Designing an antibody against a cupin domain from Sorangium cellulosum

An arginine on a beta strand stood out at the binding site of this target, a cupin type-2 domain-containing protein from Sorangium cellulosum. The binder was an antibody Fv, with a heavy chain (HC) and a light chain (LC). Every structure and binding outcome here was computed, not measured.

Target: MTAVALGGCADAPGSAGTHAGEEGHEGGGQARVTTLLTEPLGAAPGLEARVLTVELPPGSSSPAHRHPGQIFAYVLEGTVLTGLDGQPPVRYTQGQTWSEAPGQLHSVSRNESATAPAKLLVFFVTEPGKPVVEPAP

Starting design: VH: QVQLVQSGAEVKKPGASVKVSCKASGYTFTDHNIQWVRQAPGQGLEWMGEILPINGNTEYTENFKDRVTMTRDTSTSTVYMELSSLRSEDTAVYYCARDNNKLGPNGFLDVWGQGTLVTVSS VL: DIQMTQSPSSLSASVGDRVTITCGASENINNLLNWYQQKPGKAPKLLIYGADNLEDGVPSRFSGSGSGTDFTLTISSLQPEDFATYYCQNVRTLPYTFGQGTKVEIK

Modelled complex:
């Protein structure tokens, strides 16, 4: 699975590397993307659908990014602050949804909770082989 | 007991800067966000911005983004709001307030500092 | 920015009256709206969060209702200590703007 991190600082689990420590609390860890399903989309030949979960650790913030395909997001738990293009960021809570058109800028992706993770169910419709995220300027 | 205690009143001239402190106690400082709200004399409440003490991230209104800087010091459980290029219309009481995200996602301000009067006059 | 418009701007009422204050949002904010009470010379105090949840320690004569763009704060039987200015706040979309306030005066 090509998982592109949506989070900030991302040391791999199990890394023995030592970081020069800063005192104090850095932002949360990197978002964790899990693929639950990948299937050809019979209603639209040439496309595939992926069903993903995305877990945002407490306090996490992701770099601005784009998706090469269509995104539909549903908040499974917690709250996320989502900013798209130049729009003001919006707080989405459990049970709420949004969508992102192919190539749309996801400018703000944050879990504002210092103590609770946020978790999304994501449907991603794209051409086979495309990455989930692409870096943005 | 949860408390936000702000620094004392300030008198400034136009063009100067002011830095207001807000010291938190009675709770885990990094568990709650802090919002800043001001109130000019006889006027309503104006939201200025927020800071997330866990990582230092900030959001500011467009009106203030070029003049305001919010910071935090986790070792002293203190947030700071600095407003530069002061004008007479910046005369106001400045409040810090704790966002209580513990009971849900609503971002409600359950604990307020006592307010800091900043007077900008020639 | 979402504009929050309160109505009325001020009102006078007698002790025991039912008082209703409205808050209109320029865009849908779901139930992500808070109400605050402010007495002269004091910091605001949270009354209602998430449109209709009463904050602990707030008297049960206060209630909130509404969703979407139209919200109401009700004081079922006005008391002398309810003489204050009331503010609503959008907490869905940044910036988290306040309404202009409603001043409640006792006749």
């Amino acid at each position: 699975m090509t998982a592109v991190a949506l989070g900030g600082c991302a040391d791999a689990p199990g890394s023995a590397g030592t970081h020069a420590g800063e005192e104090g609390h850095e932002g949360g860890g990197q978002a964790r993307v899990t693929t639950l399903l990948t299937e050809p989309l019979g209603a639209a030949p040439g496309l595939e659908a992926r069903v993903l979960t995305v877990e945002l650790p407490p306090g996490s913030s992701s770099p601005a990014h784009r998706h090469p395909g269509q995104i539909f997001a549903y908040v499974l738990e917690g709250t996320v602050l989502t900013g798209l293009d130049g729009q003001p960021p919006v707080r989405y809570t459990q049970g709420q949804t949004w969508s992102e058109a192919p190539g749309q800028l996801h400018s703000v992706s944050r879990n504002e909770s210092a103590t609770a993770p946020a978790k999304l169910l994501v449907f991603f419709v794209t051409e086979p082989g495309k990455p989930v995220v692409e870096p943005a300027p | 007991q949860v408390q936000l205690v702000q620094s004392g009143a300030e008198v400034k001239k136009p063009g100067a800067s002011v830095k207001v402190s807000c010291k938190a106690s009675g709770y885990t400082f990094t568990d709650h966000n802090i919002q800043w709200v001001r109130q000019a004399p006889g006027q309503g409440l104006e939201w200025m911005g927020e800071i997330l003490p866990i990582n230092g991230n900030t959001e500011y209104t467009e009106n203030f983004k070029d003049r305001v800087t919010m910071t935090r010091d986790t070792s002293t459980s203190t947030v700071y709001m600095e407003l530069s290029s002061l004008r007479s219309e910046d005369t106001a009481v400045y409040y810090c307030a704790r966002d209580n995200n513990k009971l849900g996602p609503n971002g409600f301000l359950d604990v307020w500092g006592q307010g800091t009067l900043v007077t900008v006059s020639s | 920015d979402i504009q929050m418009t309160q109505s009325p701007s001020s009102l006078s009422a007698s002790v025991g009256d039912r008082v209703t204050i409205t808050c209109g949002a320029s865009e849908n904010i779901n139930n992500l709206l808070n109400w605050y009470q402010q007495k002269p010379g004091k910091a605001p105090k949270l009354l209602i969060y998430g449109a209709d949840n009463l904050e602990d320690g707030v008297p049960s004569r206060f209630s909130g209702s509404g969703s979407g763009t139209d919200f109401t704060l009700t004081i079922s039987s006005l008391q002398p200590e309810d003489f204050a200015t009331y503010y609503c706040q959008n907490v869905r979309t940044l910036p988290y703007t306040f309404g202009q306030g409603t001043k409640v005066e006792i006749k």

Numbering runs sequentially along each chain rather than following an antibody scheme. Binder residues carry HC or LC, and the rest belong to the target.

The arginine was R91. In the starting model, CDR-L3 hydrogen bonded to it and to P89, while the HC reached R110, T115 and the backbones of G59 and E112. Each variant was compared with the parent sequence, meaning the best design up to that point.

It would seem that HC L52M, in CDR-H2, left predicted affinity much higher. The leucine had only grazed E112, whereas methionine rested against both E112 and G59. Its longer, unbranched side chain probably settled more easily between those target loops. This variant became the parent sequence.

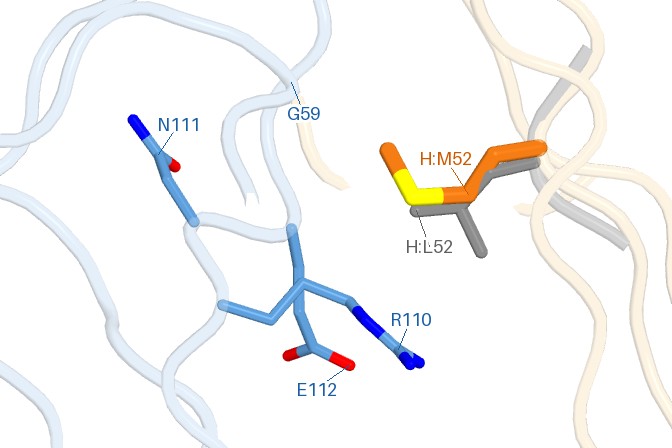
HC L52M beside G59, R110, N111 and E112, with the old side chain gray, the new one orange and the target blue. Each close-up shows one of several predicted models, with close polar atoms joined by dashes; the discussion ignores those that don't recur across predictions.

The predicted binding outcome for LC T93I, in CDR-L3, was a gain, and it was carried forward. Threonine had lain against P88 and V90, while isoleucine kept only V90, and a hydrogen bond from HC N101 to the E112 backbone disappeared. A nonpolar neighbor may have suited V90, but the contacts did not explain the gain.

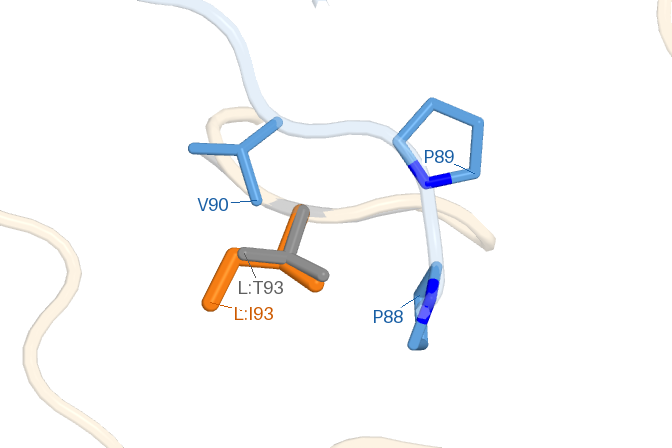
LC T93I with target P88, P89 and V90.

What HC G107L did, basically, was boost predicted binding. This CDR-H3 glycine had hardly reached R91, and leucine now packed against it. HC P105 also gained contact with target T93, though LC Y96 lost its hydrogen bond to R91. Arginine has a greasy stretch below its charged tip, which may have made leucine a good partner. The substitution was kept.

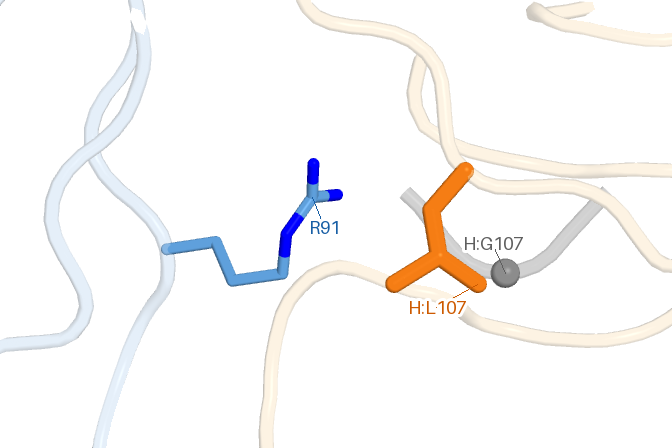
HC G107L with target R91.

LC V91E, in CDR-L3, was about neutral for predicted binding, so the parent sequence stayed. Both residues hydrogen bonded to target R91 through their backbone. An acid might look like a natural match for arginine, but no salt bridge appeared.

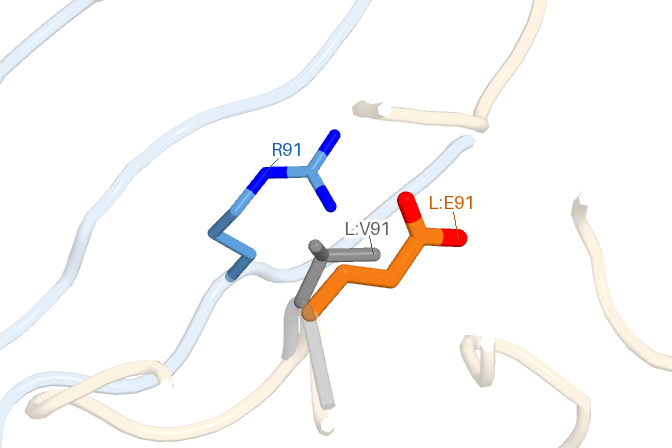
LC V91E with target R91.

HC N55Q, in CDR-H2, appeared to leave predicted affinity lower and was dropped. Glutamine preserved the asparagine's hydrogen bond to the G59 backbone and added contact with G27. The longer side chain may have held that bond less comfortably, though the contacts showed no clear fault.

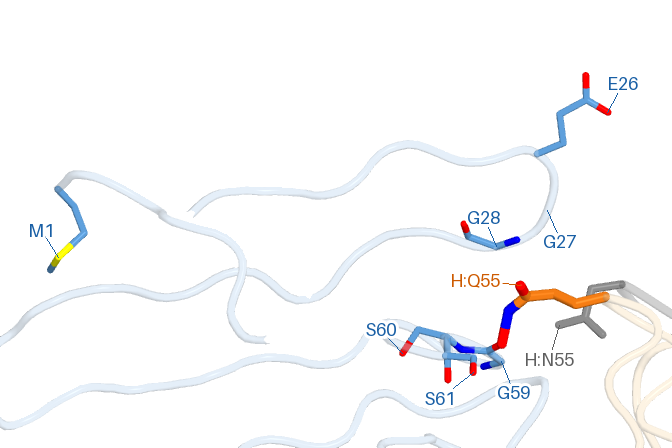
HC N55Q with nearby target residues, including E26, G27, G59 and S60.

For LC L94Y, in CDR-L3, the computed outcome was a loss, and leucine was retained. Tyrosine kept the backbone hydrogen bond and packing with P89 but gave up L81, while HC M52 regained a contact with G59 that had lapsed. The flat ring probably fitted this nonpolar patch less well than branched leucine.

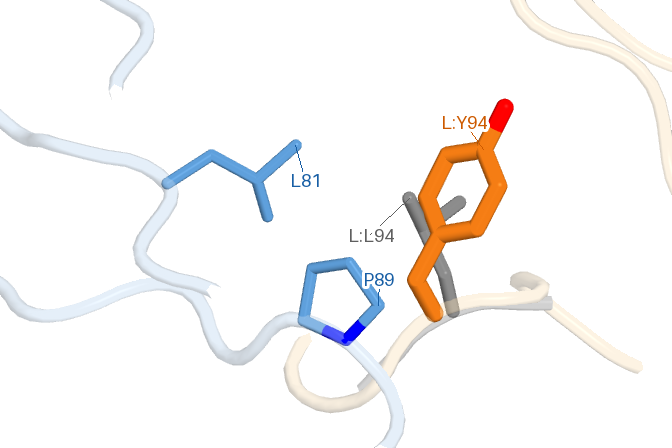
LC L94Y with target L81 and P89.

What HC D99R did in CDR-H3 was strengthen predicted binding. Aspartate had made no consistent contact, whereas arginine lay against E112 and formed a salt bridge with it. HC M52 also picked up G59 and A114. The new charge sat close to R91, but pairing with E112 apparently outweighed any repulsion. This became the parent sequence.

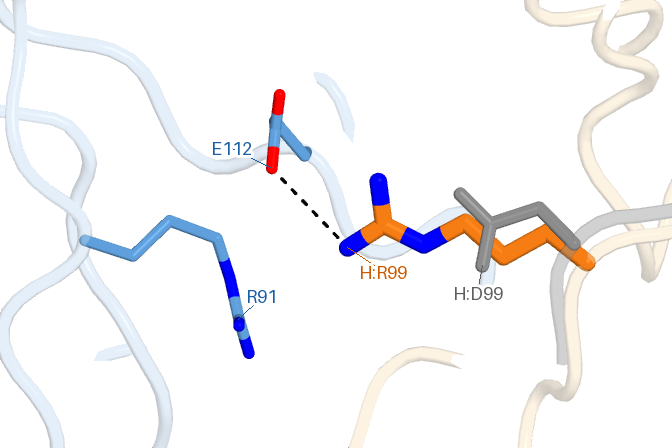
HC D99R with target R91 and E112.

LC V91Y was strongly unfavorable for predicted binding and was discarded. The backbone hydrogen bond to target R91 survived, so the contacts gave no explanation. Since glutamate had been tolerated here, the ring's bulk was a likelier problem than its polar hydroxyl.

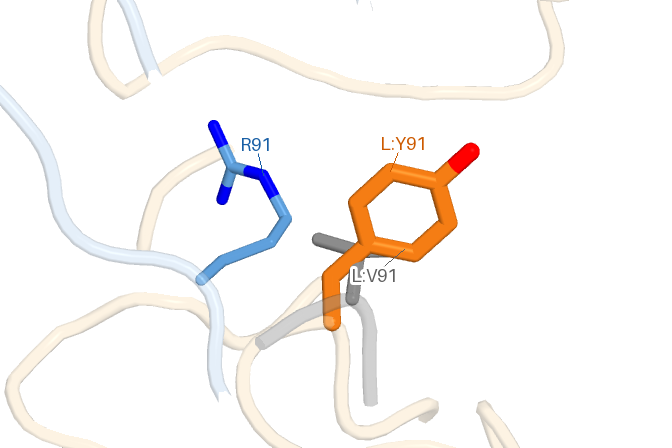
LC V91Y with target R91.

It would seem that LC Y96G, in CDR-L3, left modelled affinity far lower, and it was not kept. In the parent sequence, tyrosine leaned on R91 and hydrogen bonded to E112. With glycine, the antibody could not be placed reliably on the target, which suggested that this link between the two charged residues helped anchor the complex.

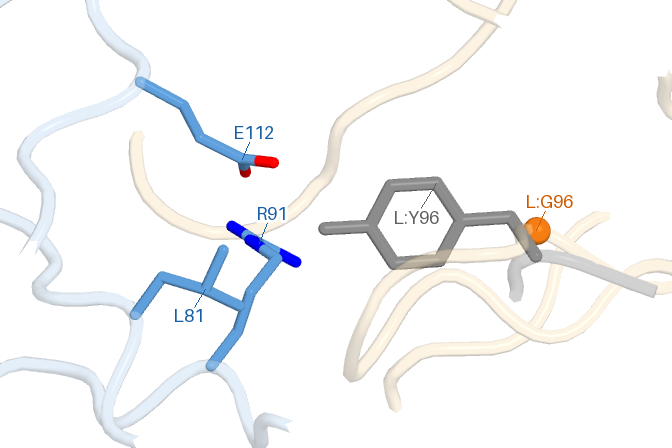
LC Y96G laid onto the earlier design's pose, with target L81, R91 and E112.

The predicted outcome for HC I54F, in CDR-H2, was a large loss, leaving the parent sequence unchanged. Isoleucine had merely brushed A114, and the phenylalanine variant had no trustworthy binding position. Perhaps the ring lacked room, but there were no dependable contacts to confirm that.

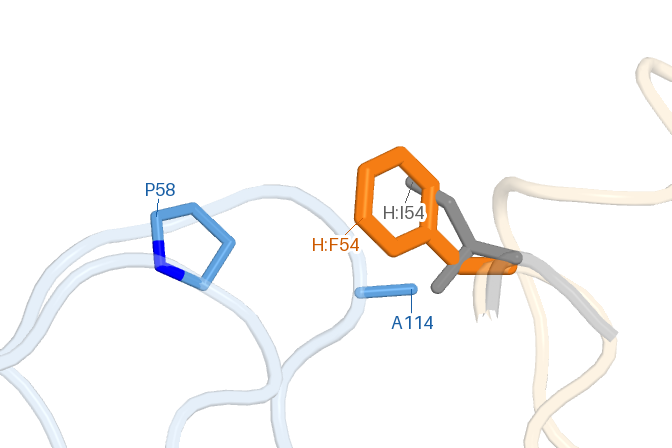
HC I54F laid onto the earlier design's pose, with target P58 and A114.

What HC N33Y did, in CDR-H1, was sharply reduce predicted binding, so it was set aside. Asparagine had hydrogen bonded to the E112 backbone, while tyrosine only skimmed R110, N111 and E112. HC M52 also lost its packing with G59 and E112, as did HC R99 with E112. The larger residue may have pushed that target loop away from its partners.

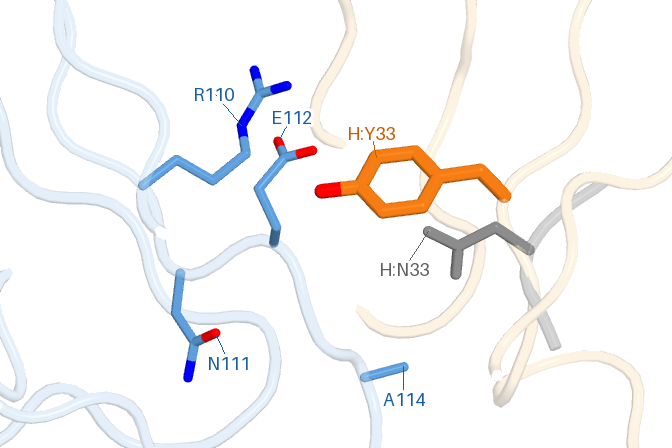
HC N33Y with target R110, N111, E112 and A114.

LC L32F, in CDR-L1, was unfavorable for computed binding and was not adopted. Leucine had made only glancing contact with target R91 and T93. Phenylalanine packed against both, and LC I93 gained P88. The extra contact did not account for the result, although crowding around R91 was a possibility.

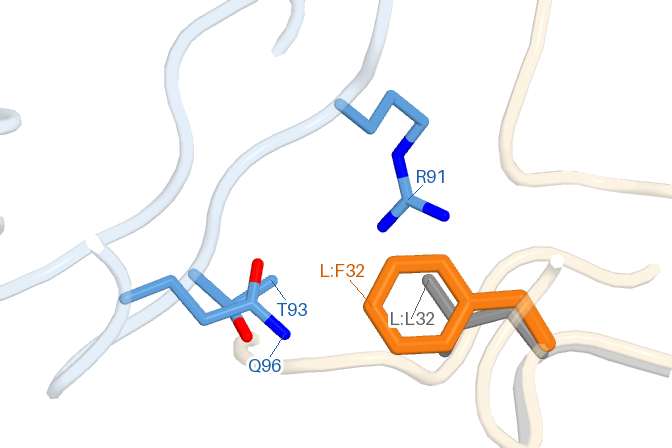
LC L32F with target R91, T93 and Q96.

HC D31L, in CDR-H1, seemed to leave predicted affinity much lower, and aspartate stayed. It had rested against T115, whereas the leucine variant yielded no reliable arrangement of the complex. This spot may prefer a small or polar residue, but one substitution could not separate size from charge.

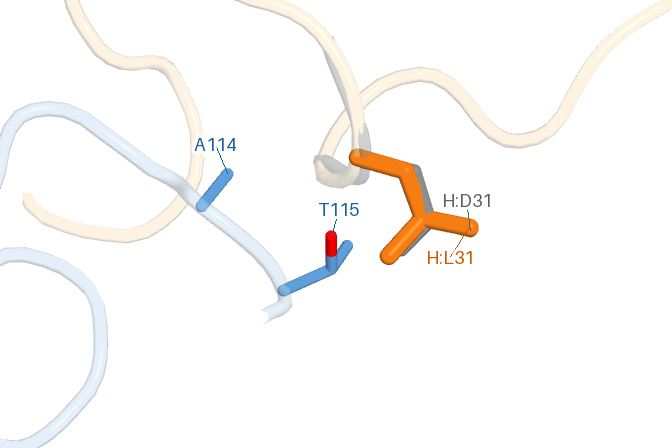
HC D31L laid onto the earlier design's pose, with target A114 and T115.

Against the parent sequence, the predicted outcome for HC G104N, in CDR-H3, was a loss, and it was rejected. Glycine had just reached T79, and asparagine made no lasting contact. Glycine may have allowed a bend that positioned neighboring HC P105.

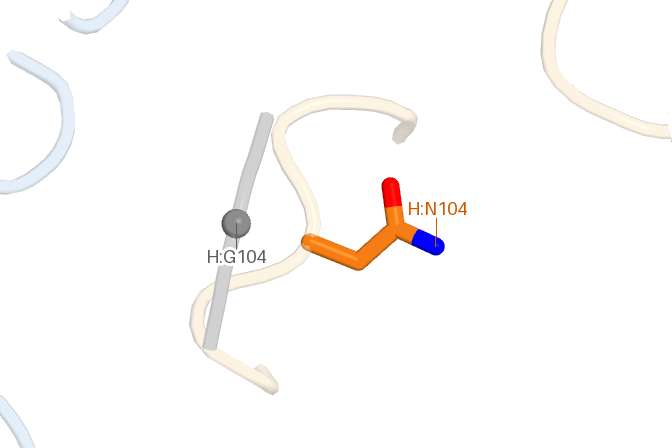
HC G104N, with no target residue close enough to be drawn.

The best design overall combined HC L52M, HC D99R, HC G107L and LC T93I. It was predicted to bind far better than the starting design, with a confidently modelled interface.

Final design: VH: QVQLVQSGAEVKKPGASVKVSCKASGYTFTDHNIQWVRQAPGQGLEWMGEIMPINGNTEYTENFKDRVTMTRDTSTSTVYMELSSLRSEDTAVYYCARRNNKLGPNLFLDVWGQGTLVTVSS VL: DIQMTQSPSSLSASVGDRVTITCGASENINNLLNWYQQKPGKAPKLLIYGADNLEDGVPSRFSGSGSGTDFTLTISSLQPEDFATYYCQNVRILPYTFGQGTKVEIK

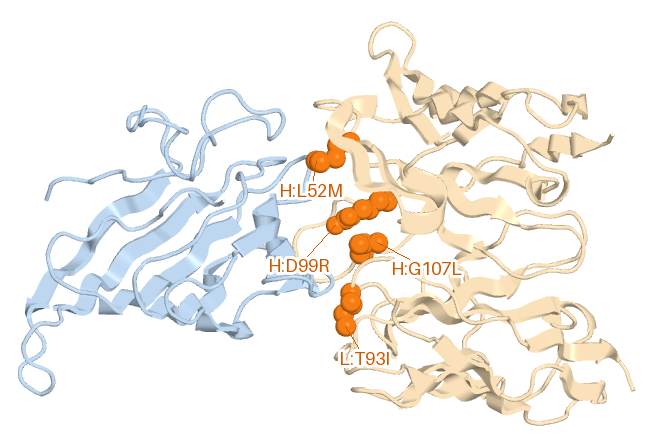
The final complex, with the target pale blue, the binder pale orange and side chains that differ from the start as orange spheres.

The predictions favored a binder that held both R91 and E112. Around R91, that meant backbone hydrogen bonds from LC V91, LC R92 and HC P105, with leucine at HC 107 for packing. For E112, it meant arginine at HC 99, asparagine at HC 33 and tyrosine at LC 96, which also reached R91. Flexible methionine at HC 52 covered G59, E112 and A114, and leucine at LC 94 suited L81 and P89. Isoleucine was preferred at LC 93, though it made no steady contact in the final model. HC E59 paired with R110 but was never varied.

The predictions also favored keeping aspartate at HC 31, asparagine at HC 55 and glycine at HC 104. Above all, they argued against removing the LC Y96 ring or adding new ones, since aromatic substitutions at HC 33, HC 54, LC 32, LC 91 and LC 94 all lowered expected binding.